# Substitutions in a minibinder against an Imm1 family immunity protein

The target was an Imm1 family immunity protein from an uncultured Jatrophihabitans species, and the sequence used may be only one domain of it.

Target sequence: MTDVTMTWDGDDGEVVNPPVEELVRRIRALDGQRLTIVTLQSETGYFAVGGSAFDGLVVYADLGDGDFWSVLSPVTSSTRTVTVVAGGQPGDYEERLVTTAEVAVSAATQFLASGTLSGDAEWIKS

The site was a surface of beta strands and neighbouring loops, with a mixture of aromatic, small and polar residues. The binder was a 78-residue miniprotein that could not initially be placed on the target with confidence.

Starting binder: MKELPAFQIYLIADQKAKKLGMKVVELYVTPNGDGTLIAHIILRNKESEETYELIVRPAENSRYKILNMEELERLIFQ

Predicted structure:
Amino acid sequence: MTDVTMTWDGDDGEVVNPPVEELVRRIRALDGQRLTIVTLQSETGYFAVGGSAFDGLVVYADLGDGDFWSVLSPVTSSTRTVTVVAGGQPGDYEERLVTTAEVAVSAATQFLASGTLSGDAEWIKS
Amino acid sequence: MKELPAFQIYLIADQKAKKLGMKVVELYVTPNGDGTLIAHIILRNKESEETYELIVRPAENSRYKILNMEELERLIFQ
């Protein structure tokens, strides 16, 4: 059994083996201002959701296999950039890499449960 | 050309920092004299409050690559 530690910014909190309900709440509370990132860290894996649940989220995963995976948007393939603040860091992201809270929650829940990428999202290697 | 976004650089640094008991407290980019960009990552040790700077430079034949964190790990174990 591998522990998963959830962390978030704002008040710099962490919870080991969070309930799914708390993970969902923290992702949905991301506002791109005070709260800009939620991470899940295990011995071999890393998962991050950053941005605003209202305006758009970026999602990345590292499964310990040497590759970094990003979630594609379910609604656009646009390569125009938008600004997303994640981890307190403003950045320009192609719109096709900016996804919805529903996709981010689903992917994070899968990672928490099994350490794997959600089959319900489309992933690209970064 | 699309370069690695600052968030990706931040995440790789964050992942490595967490394994060392540190956190990323700042990331910023400055121009290099040759027209490329250098990313600066400021890390803070959670226990001692000491800070460190990691510099991420472009590789010889690319615009941005995440440099190995080995130098940071070496500093921690000195």

All structures and changes in binding described here came from computation, not from experiments. Each design was made from, and compared with, the best one so far, called the working design.

Design 1. The substitutions I12E and K19Y in the binder's first helix, together with L27K in its second strand, underperformed in silico. The binder's position was uncertain both before and after, so contacts could not explain the result. The starting sequence remained the working design.

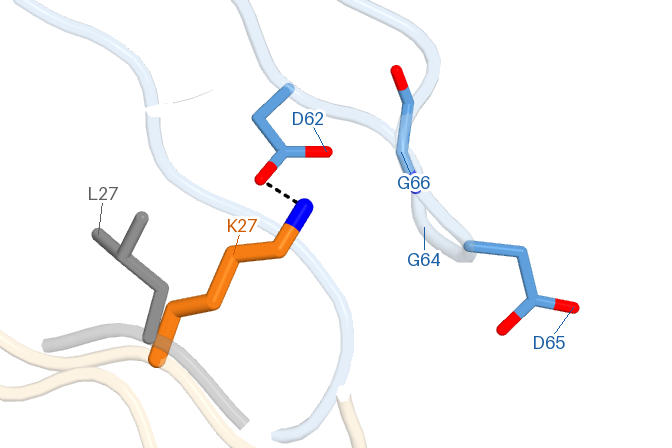
L27K near target Asp62, Gly64, Asp65 and Gly66, with the old binder laid onto the new pose and, as in all close-ups, the old side chain gray, the new one orange and target residues blue. In every panel, a dashed line is a polar contact in that particular model; the text follows the consensus of the predictions, so the two can differ.

Design 2. With P5D in a loop, A6G in the first helix and A59E in the fourth strand, the modelled interaction got stronger. The binder now had a credible placement, in which its Asp5 lay against target Tyr93 and its Gly6 grazed target Gln89, while Glu59 made no consistent contact. Replacing proline and introducing glycine may have let the start of the helix settle against the target, although no single substitution could be credited. All three were carried forward.

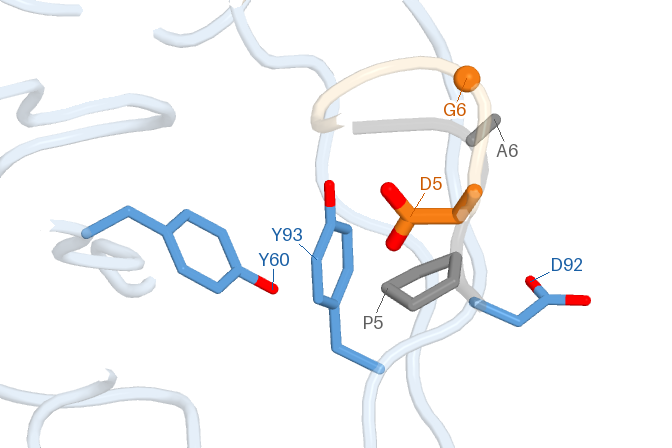
P5D and A6G with target Tyr60, Asp92 and Tyr93.

Design 3. Combining D5A and G6A with V29A, in the second strand, was predicted to diminish binding. Binder Asp5 and Gly6 had touched target Tyr93 and Gln89, whereas Val29 had no stable partner on the target. Afterwards the placement was unreliable again. This fitted a role for positions 5 and 6, but shortening Val29 could also have disturbed the binder's own fold.

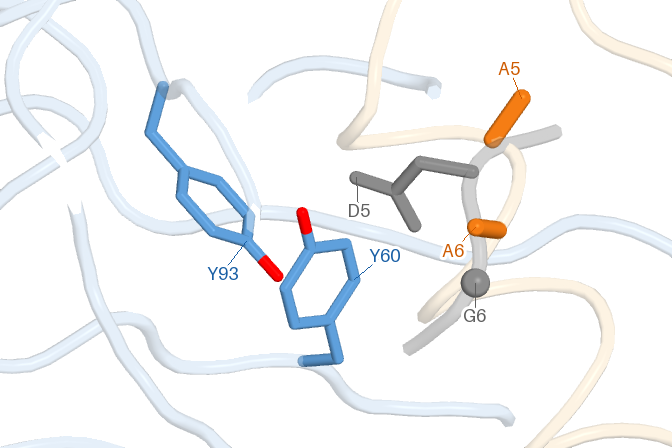
D5A and G6A beside target Tyr60 and Tyr93.

Design 4. F7K, in the first helix, made the modelled interface deteriorate sharply. Binder Phe7 had nestled among target Ile37, Val58, Tyr60, Ala86 and Gly87, and the lysine variant could not be docked convincingly. This largely nonpolar patch suits a flat, hydrophobic ring. Lysine probably filled it poorly and brought a charge that is costly to take out of water.

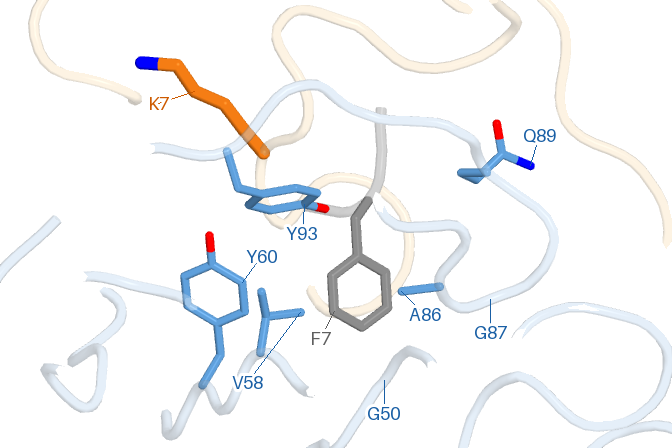
F7K, laid onto the earlier design's pose, with target residues including Val58, Tyr60, Ala86 and Gly87.

Design 5. The helix substitution Q8N weakened the modelled interaction. Binder Gln8 had rested against target Tyr60, but with asparagine there was no dependable pose. Asparagine keeps the amide and is one methylene shorter, which suggested that the reach of this side chain mattered.

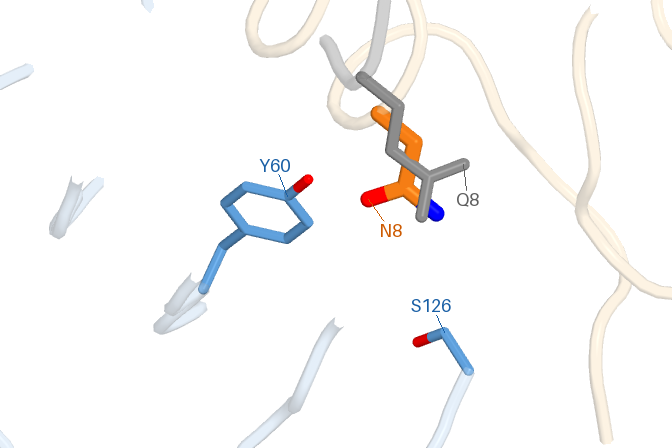
Q8N with target Tyr60 and Ser126.

Design 6. Further along the helix, K18L was predicted to be damaging. Binder Lys18 had hydrogen-bonded to target Thr7 and Thr39 and lain against Thr7 and Gln41. The leucine variant's position was uncertain. Leucine is shorter and cannot donate side-chain hydrogen bonds, so it was probably a poor match for this polar part of the site. The working design was still design 2.

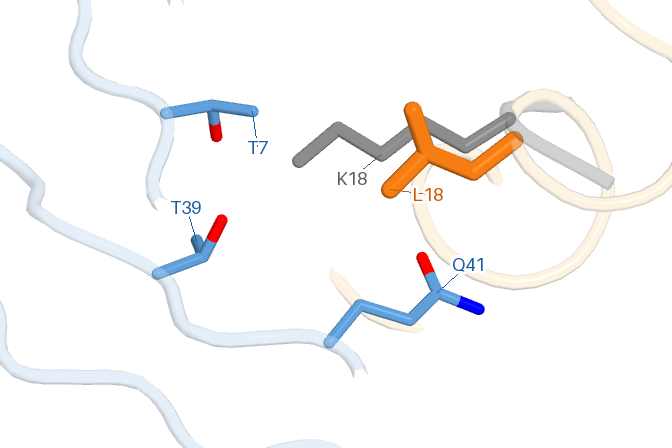
K18L with target Thr7, Thr39 and Gln41.

Design 7. L11Y and I12Y in the helix, made with L27F in the second strand, underperformed badly in silico. Binder Leu11 had fitted among target Tyr46, Ala48, Tyr60 and Phe68, and Ile12 had also touched Phe68. Leu27 had contacted target Gln89 and hydrogen-bonded to it through the backbone. With aromatic rings at all three positions, no trustworthy pose emerged. Crowding around the well-enclosed position 11 was a plausible cause, though the substitutions were not tested separately.

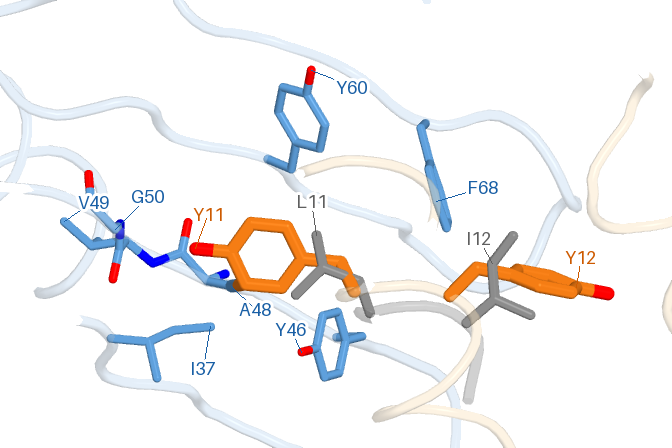
L11Y and I12Y among target residues including Tyr46, Ala48, Tyr60 and Phe68.

Design 8. The helix substitution K16L was predicted to boost binding. Neither the lysine nor the leucine made steady contact with the target, so the effect appeared indirect. Elsewhere, binder Asp5 gained contact with target Tyr60, and binder Gln8 with target Phe68. Binder Gln15 and Lys18 lost their links to target Gln41, and Lys19 lost a hydrogen bond to the backbone of target Glu43. Leucine may have steadied the helix or shifted how it sat, bringing its first turns closer to the aromatic residues. This became the working design.

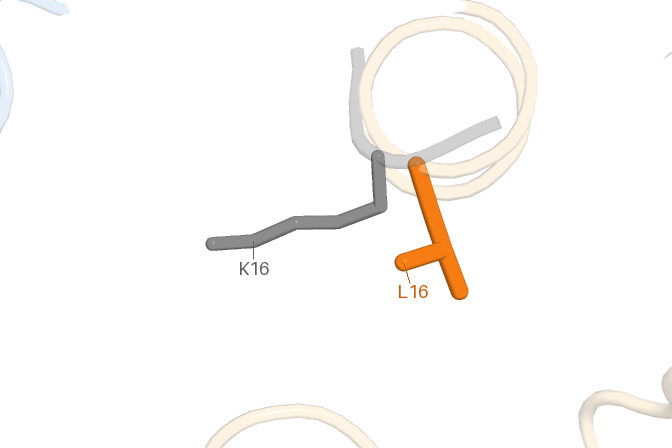
K16L, with no target residue close enough to be drawn.

Design 9. When F7L, Q8L and K18N were combined in the helix, the modelled interaction became much weaker. Binder Phe7 had occupied its nonpolar patch, which now included target Gly50. Gln8 had touched target Tyr60 and Phe68, and Lys18 had hydrogen-bonded to target Thr7 and Thr39. The variant could not be placed reliably. It had given up a ring, an amide and a long charged side chain at once, and their separate costs could not be distinguished.

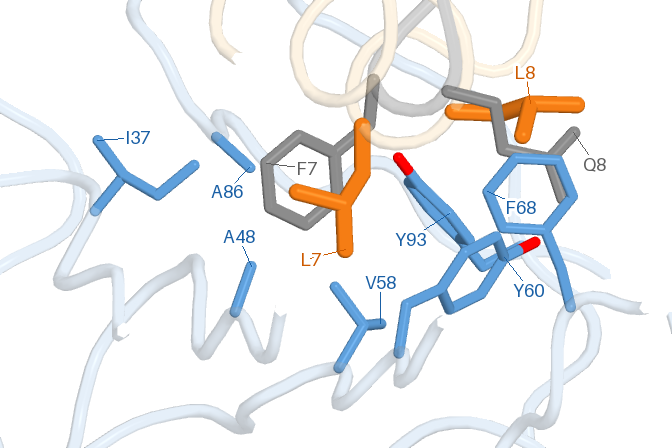
F7L and Q8L with target residues including Ile37, Val58, Tyr60 and Phe68.

Design 10. Q8E on its own was predicted to be severely damaging. Binder Glu8 still touched target Tyr60 and formed a hydrogen bond to Ser126, but it lacked the glutamine's contact with Phe68. Binder Asp5 also came away from target Tyr60, and Phe7 from Gly50 and Gly87. Glutamate is nearly the same shape as glutamine, so its negative charge was the likely problem on this aromatic, rather acidic surface. A new hydrogen bond did not make up for the loosened packing.

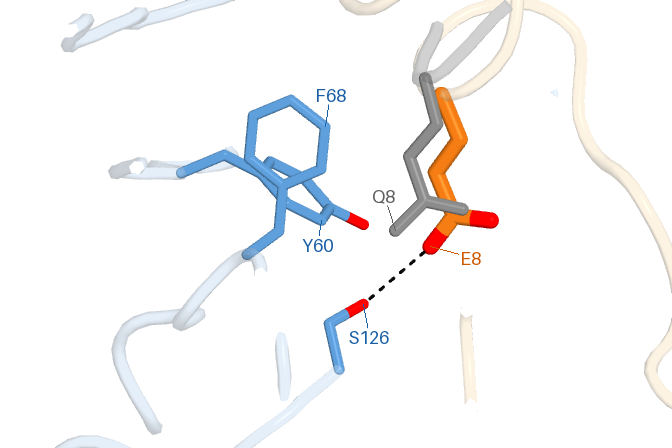
Q8E with target Tyr60, Phe68 and Ser126.

Design 11. The modelled interface deteriorated with Y10E, also in the helix. Binder Tyr10 had covered target Ile37 and Gly87. The variant adopted a different pose, in which Glu10 touched target Gln89 and Pro90 and hydrogen-bonded to Tyr93. A small charged group was probably a poor replacement for a ring over nonpolar surface, and the new contacts belonged to a less favorable arrangement.

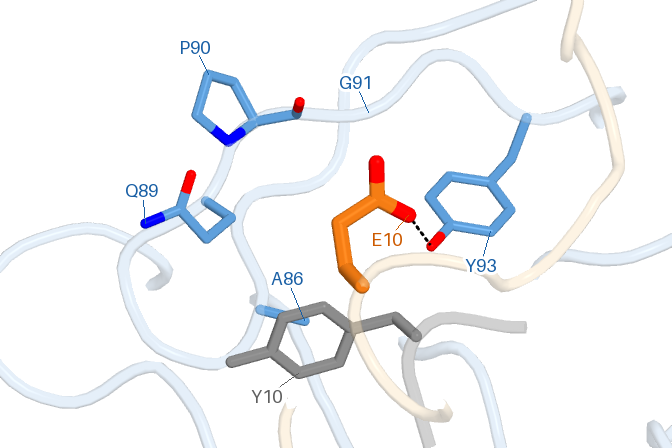
Y10E with target residues including Gln89, Pro90 and Tyr93, with the old binder laid onto the new pose.

Design 12. K2R, in the first strand, was predicted to be tolerated, with essentially no change. Binder Lys2 had formed a salt bridge with target Asp67 and a hydrogen bond to the backbone of Gly66, whereas Arg2 only brushed target Ser126. Losing those interactions cost little, perhaps because they were exposed to water near a chain end. The working design kept its lysine.

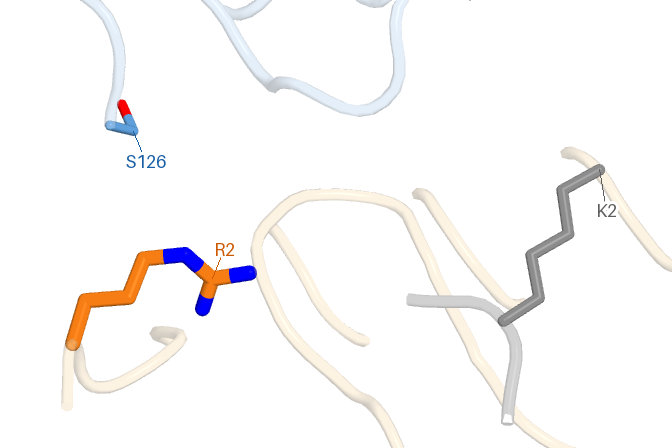
R2 of the K2R variant near target Ser126, with the old binder laid onto the new pose.

Design 13. The helix substitution D14I was predicted to diminish binding. Binder Asp14 had hydrogen-bonded to target Tyr46, while isoleucine found no lasting partner. Binder Phe7 gained contact with target Ala48 and Val49 but left Gly87. Hydrogen bonds from binder Gln15 to target Asp62 and from binder Lys18 to target Thr7 also disappeared. The aspartate may therefore have helped to hold the helix in register, a job that a nonpolar side chain could not do.

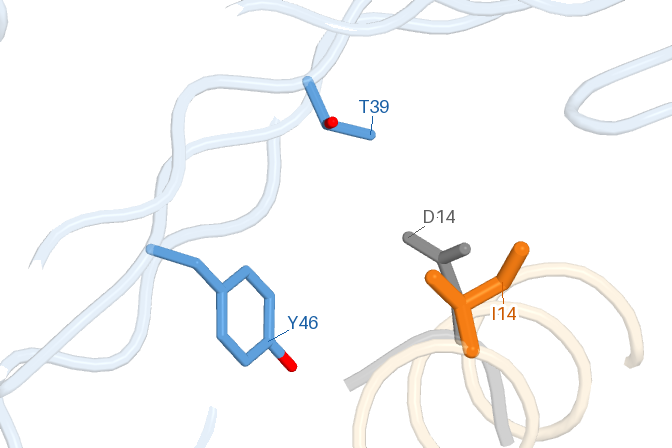
D14I with target Thr39 and Tyr46.

Design 14. F7R underperformed by a wide margin in silico. As with lysine, replacing the ring that had sat among target Ile37, Gly50, Val58, Tyr60, Ala86 and Gly87 left the binder without a convincing pose. Arginine has a flat end that can stack against aromatic rings, but its charge was probably just as unsuited to this hydrophobic patch.

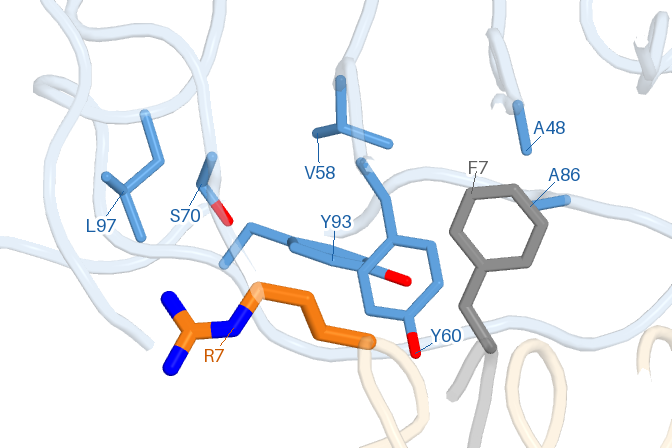
F7R with target residues including Val58, Tyr60, Ala86 and Tyr93.

Design 15. F7K and Y10F in the helix, with K23L in the second strand, made the modelled interaction far weaker. Binder Phe7 and Tyr10 had both contacted target Ile37 and Gly87, and binder Lys23 had formed a salt bridge with target Asp12. The variant's placement was unresolved. Since F7K alone had caused a large predicted loss in design 4, it could have accounted for this result, leaving little to be learned about the other two substitutions.

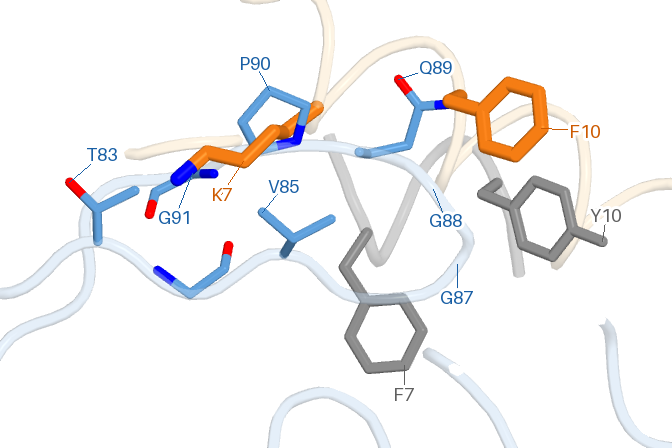
F7K and Y10F, laid onto the earlier design's pose, with target residues including Val85, Gly87, Gly88 and Gln89.

Design 16. With Q8A, the modelled interface deteriorated. Binder Ala8 still touched target Tyr60 but no longer reached Phe68. Binder Leu11 also lost Phe68, Phe7 lost target Gly87, and Lys18 lost its hydrogen bond to target Thr7. New contacts of binder Phe7 with target Tyr93 and binder Phe77 with target Asp62 did not compensate. Taken with the asparagine and glutamate results, this suggested that position 8 needed both length and a neutral side chain. Design 8 remained the working design.

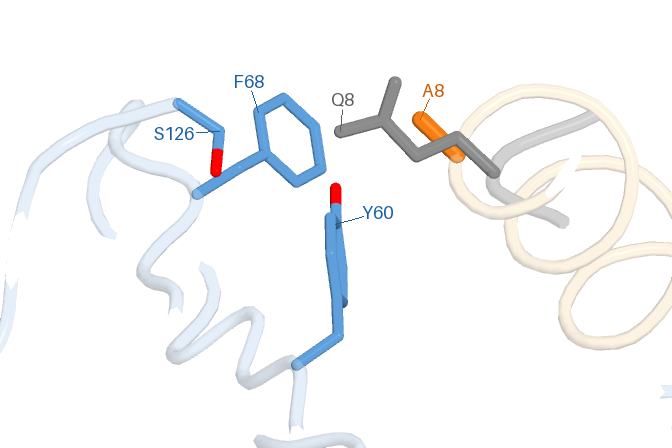
Q8A with target Tyr60, Phe68 and Ser126.

Design 17. S48G, in the fourth strand, was predicted to boost binding greatly. Neither serine nor glycine consistently touched the target. Elsewhere, binder Ser62 came to rest against target Gly91 and hydrogen-bonded to the backbone of Asp92. Binder Lys18 lost its hydrogen bond to target Thr39, and binder Lys23 its salt bridge with target Asp12. Glycine allows backbone angles that other residues disfavor and may have eased the binder's fold, but the contacts alone did not explain so large a gain. The substitution was kept.

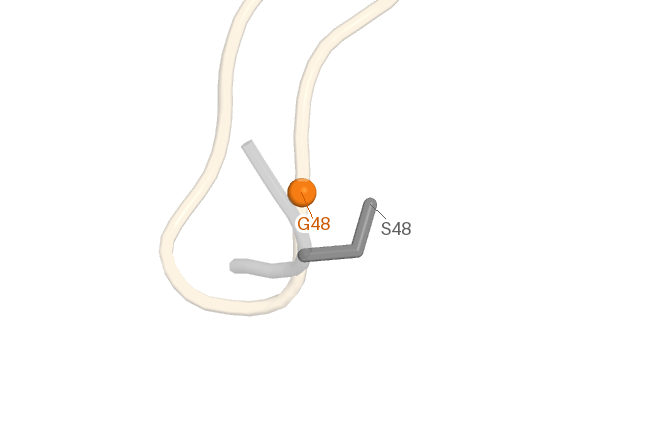
S48G, with the old binder laid onto the new pose and no target residue close enough to be drawn.

Design 17 was the best overall. It carried P5D, A6G, K16L, S48G and A59E, had a confidently modelled interface, and far outperformed the starting sequence in silico.

Final binder: MKELDGFQIYLIADQLAKKLGMKVVELYVTPNGDGTLIAHIILRNKEGEETYELIVRPEENSRYKILNMEELERLIFQ

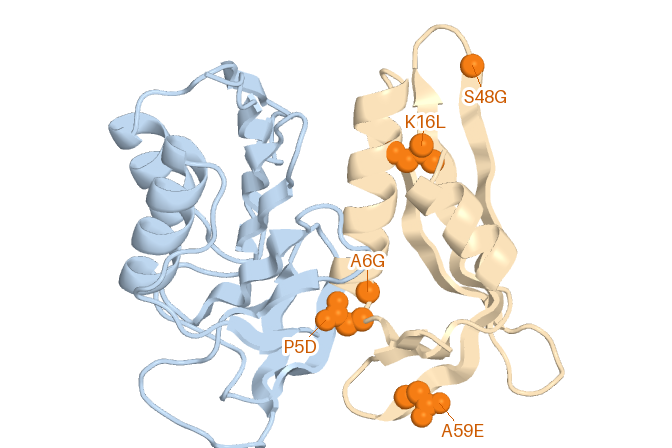
The whole final complex, with the target pale blue, the binder pale orange and the side chains that differ from the start as orange spheres.

The predictions favored a binder that laid one helix across the target's strands, with a hydrophobic centre. On the binder, this meant a phenylalanine ring at position 7 against target Ile37, Gly50, Val58, Tyr60, Ala86 and Gly87, with Tyr10 also covering Ile37 and Gly87. Binder Leu11 fitted among target Tyr46, Ala48, Tyr60 and Phe68, with Ile12 alongside. Position 8 was best served by the long, neutral glutamine, which in the final model touched target Tyr60 and Phe68 and hydrogen-bonded to Ser126.

Around that centre, the models favored hydrogen-bonding side chains: binder Asp14 for target Tyr46, and binder Lys18 for target Thr7. The final model also paired binder Asp5 with target Tyr60, binder Gln15 with target Asp62, and binder Ser62 with target Asp92, though these positions were never varied alone. Away from the interface, leucine at binder position 16 and glycine at 48 were predicted to be advantageous, while the salt bridge from Lys2 appeared dispensable.

The predictions argued against a positive charge at binder position 7, a negative charge at 8 or 10, a shorter side chain at 8, and nonpolar replacements at 14 or 18. Placing aromatic rings at 11, 12 and 27 together was also strongly disfavored.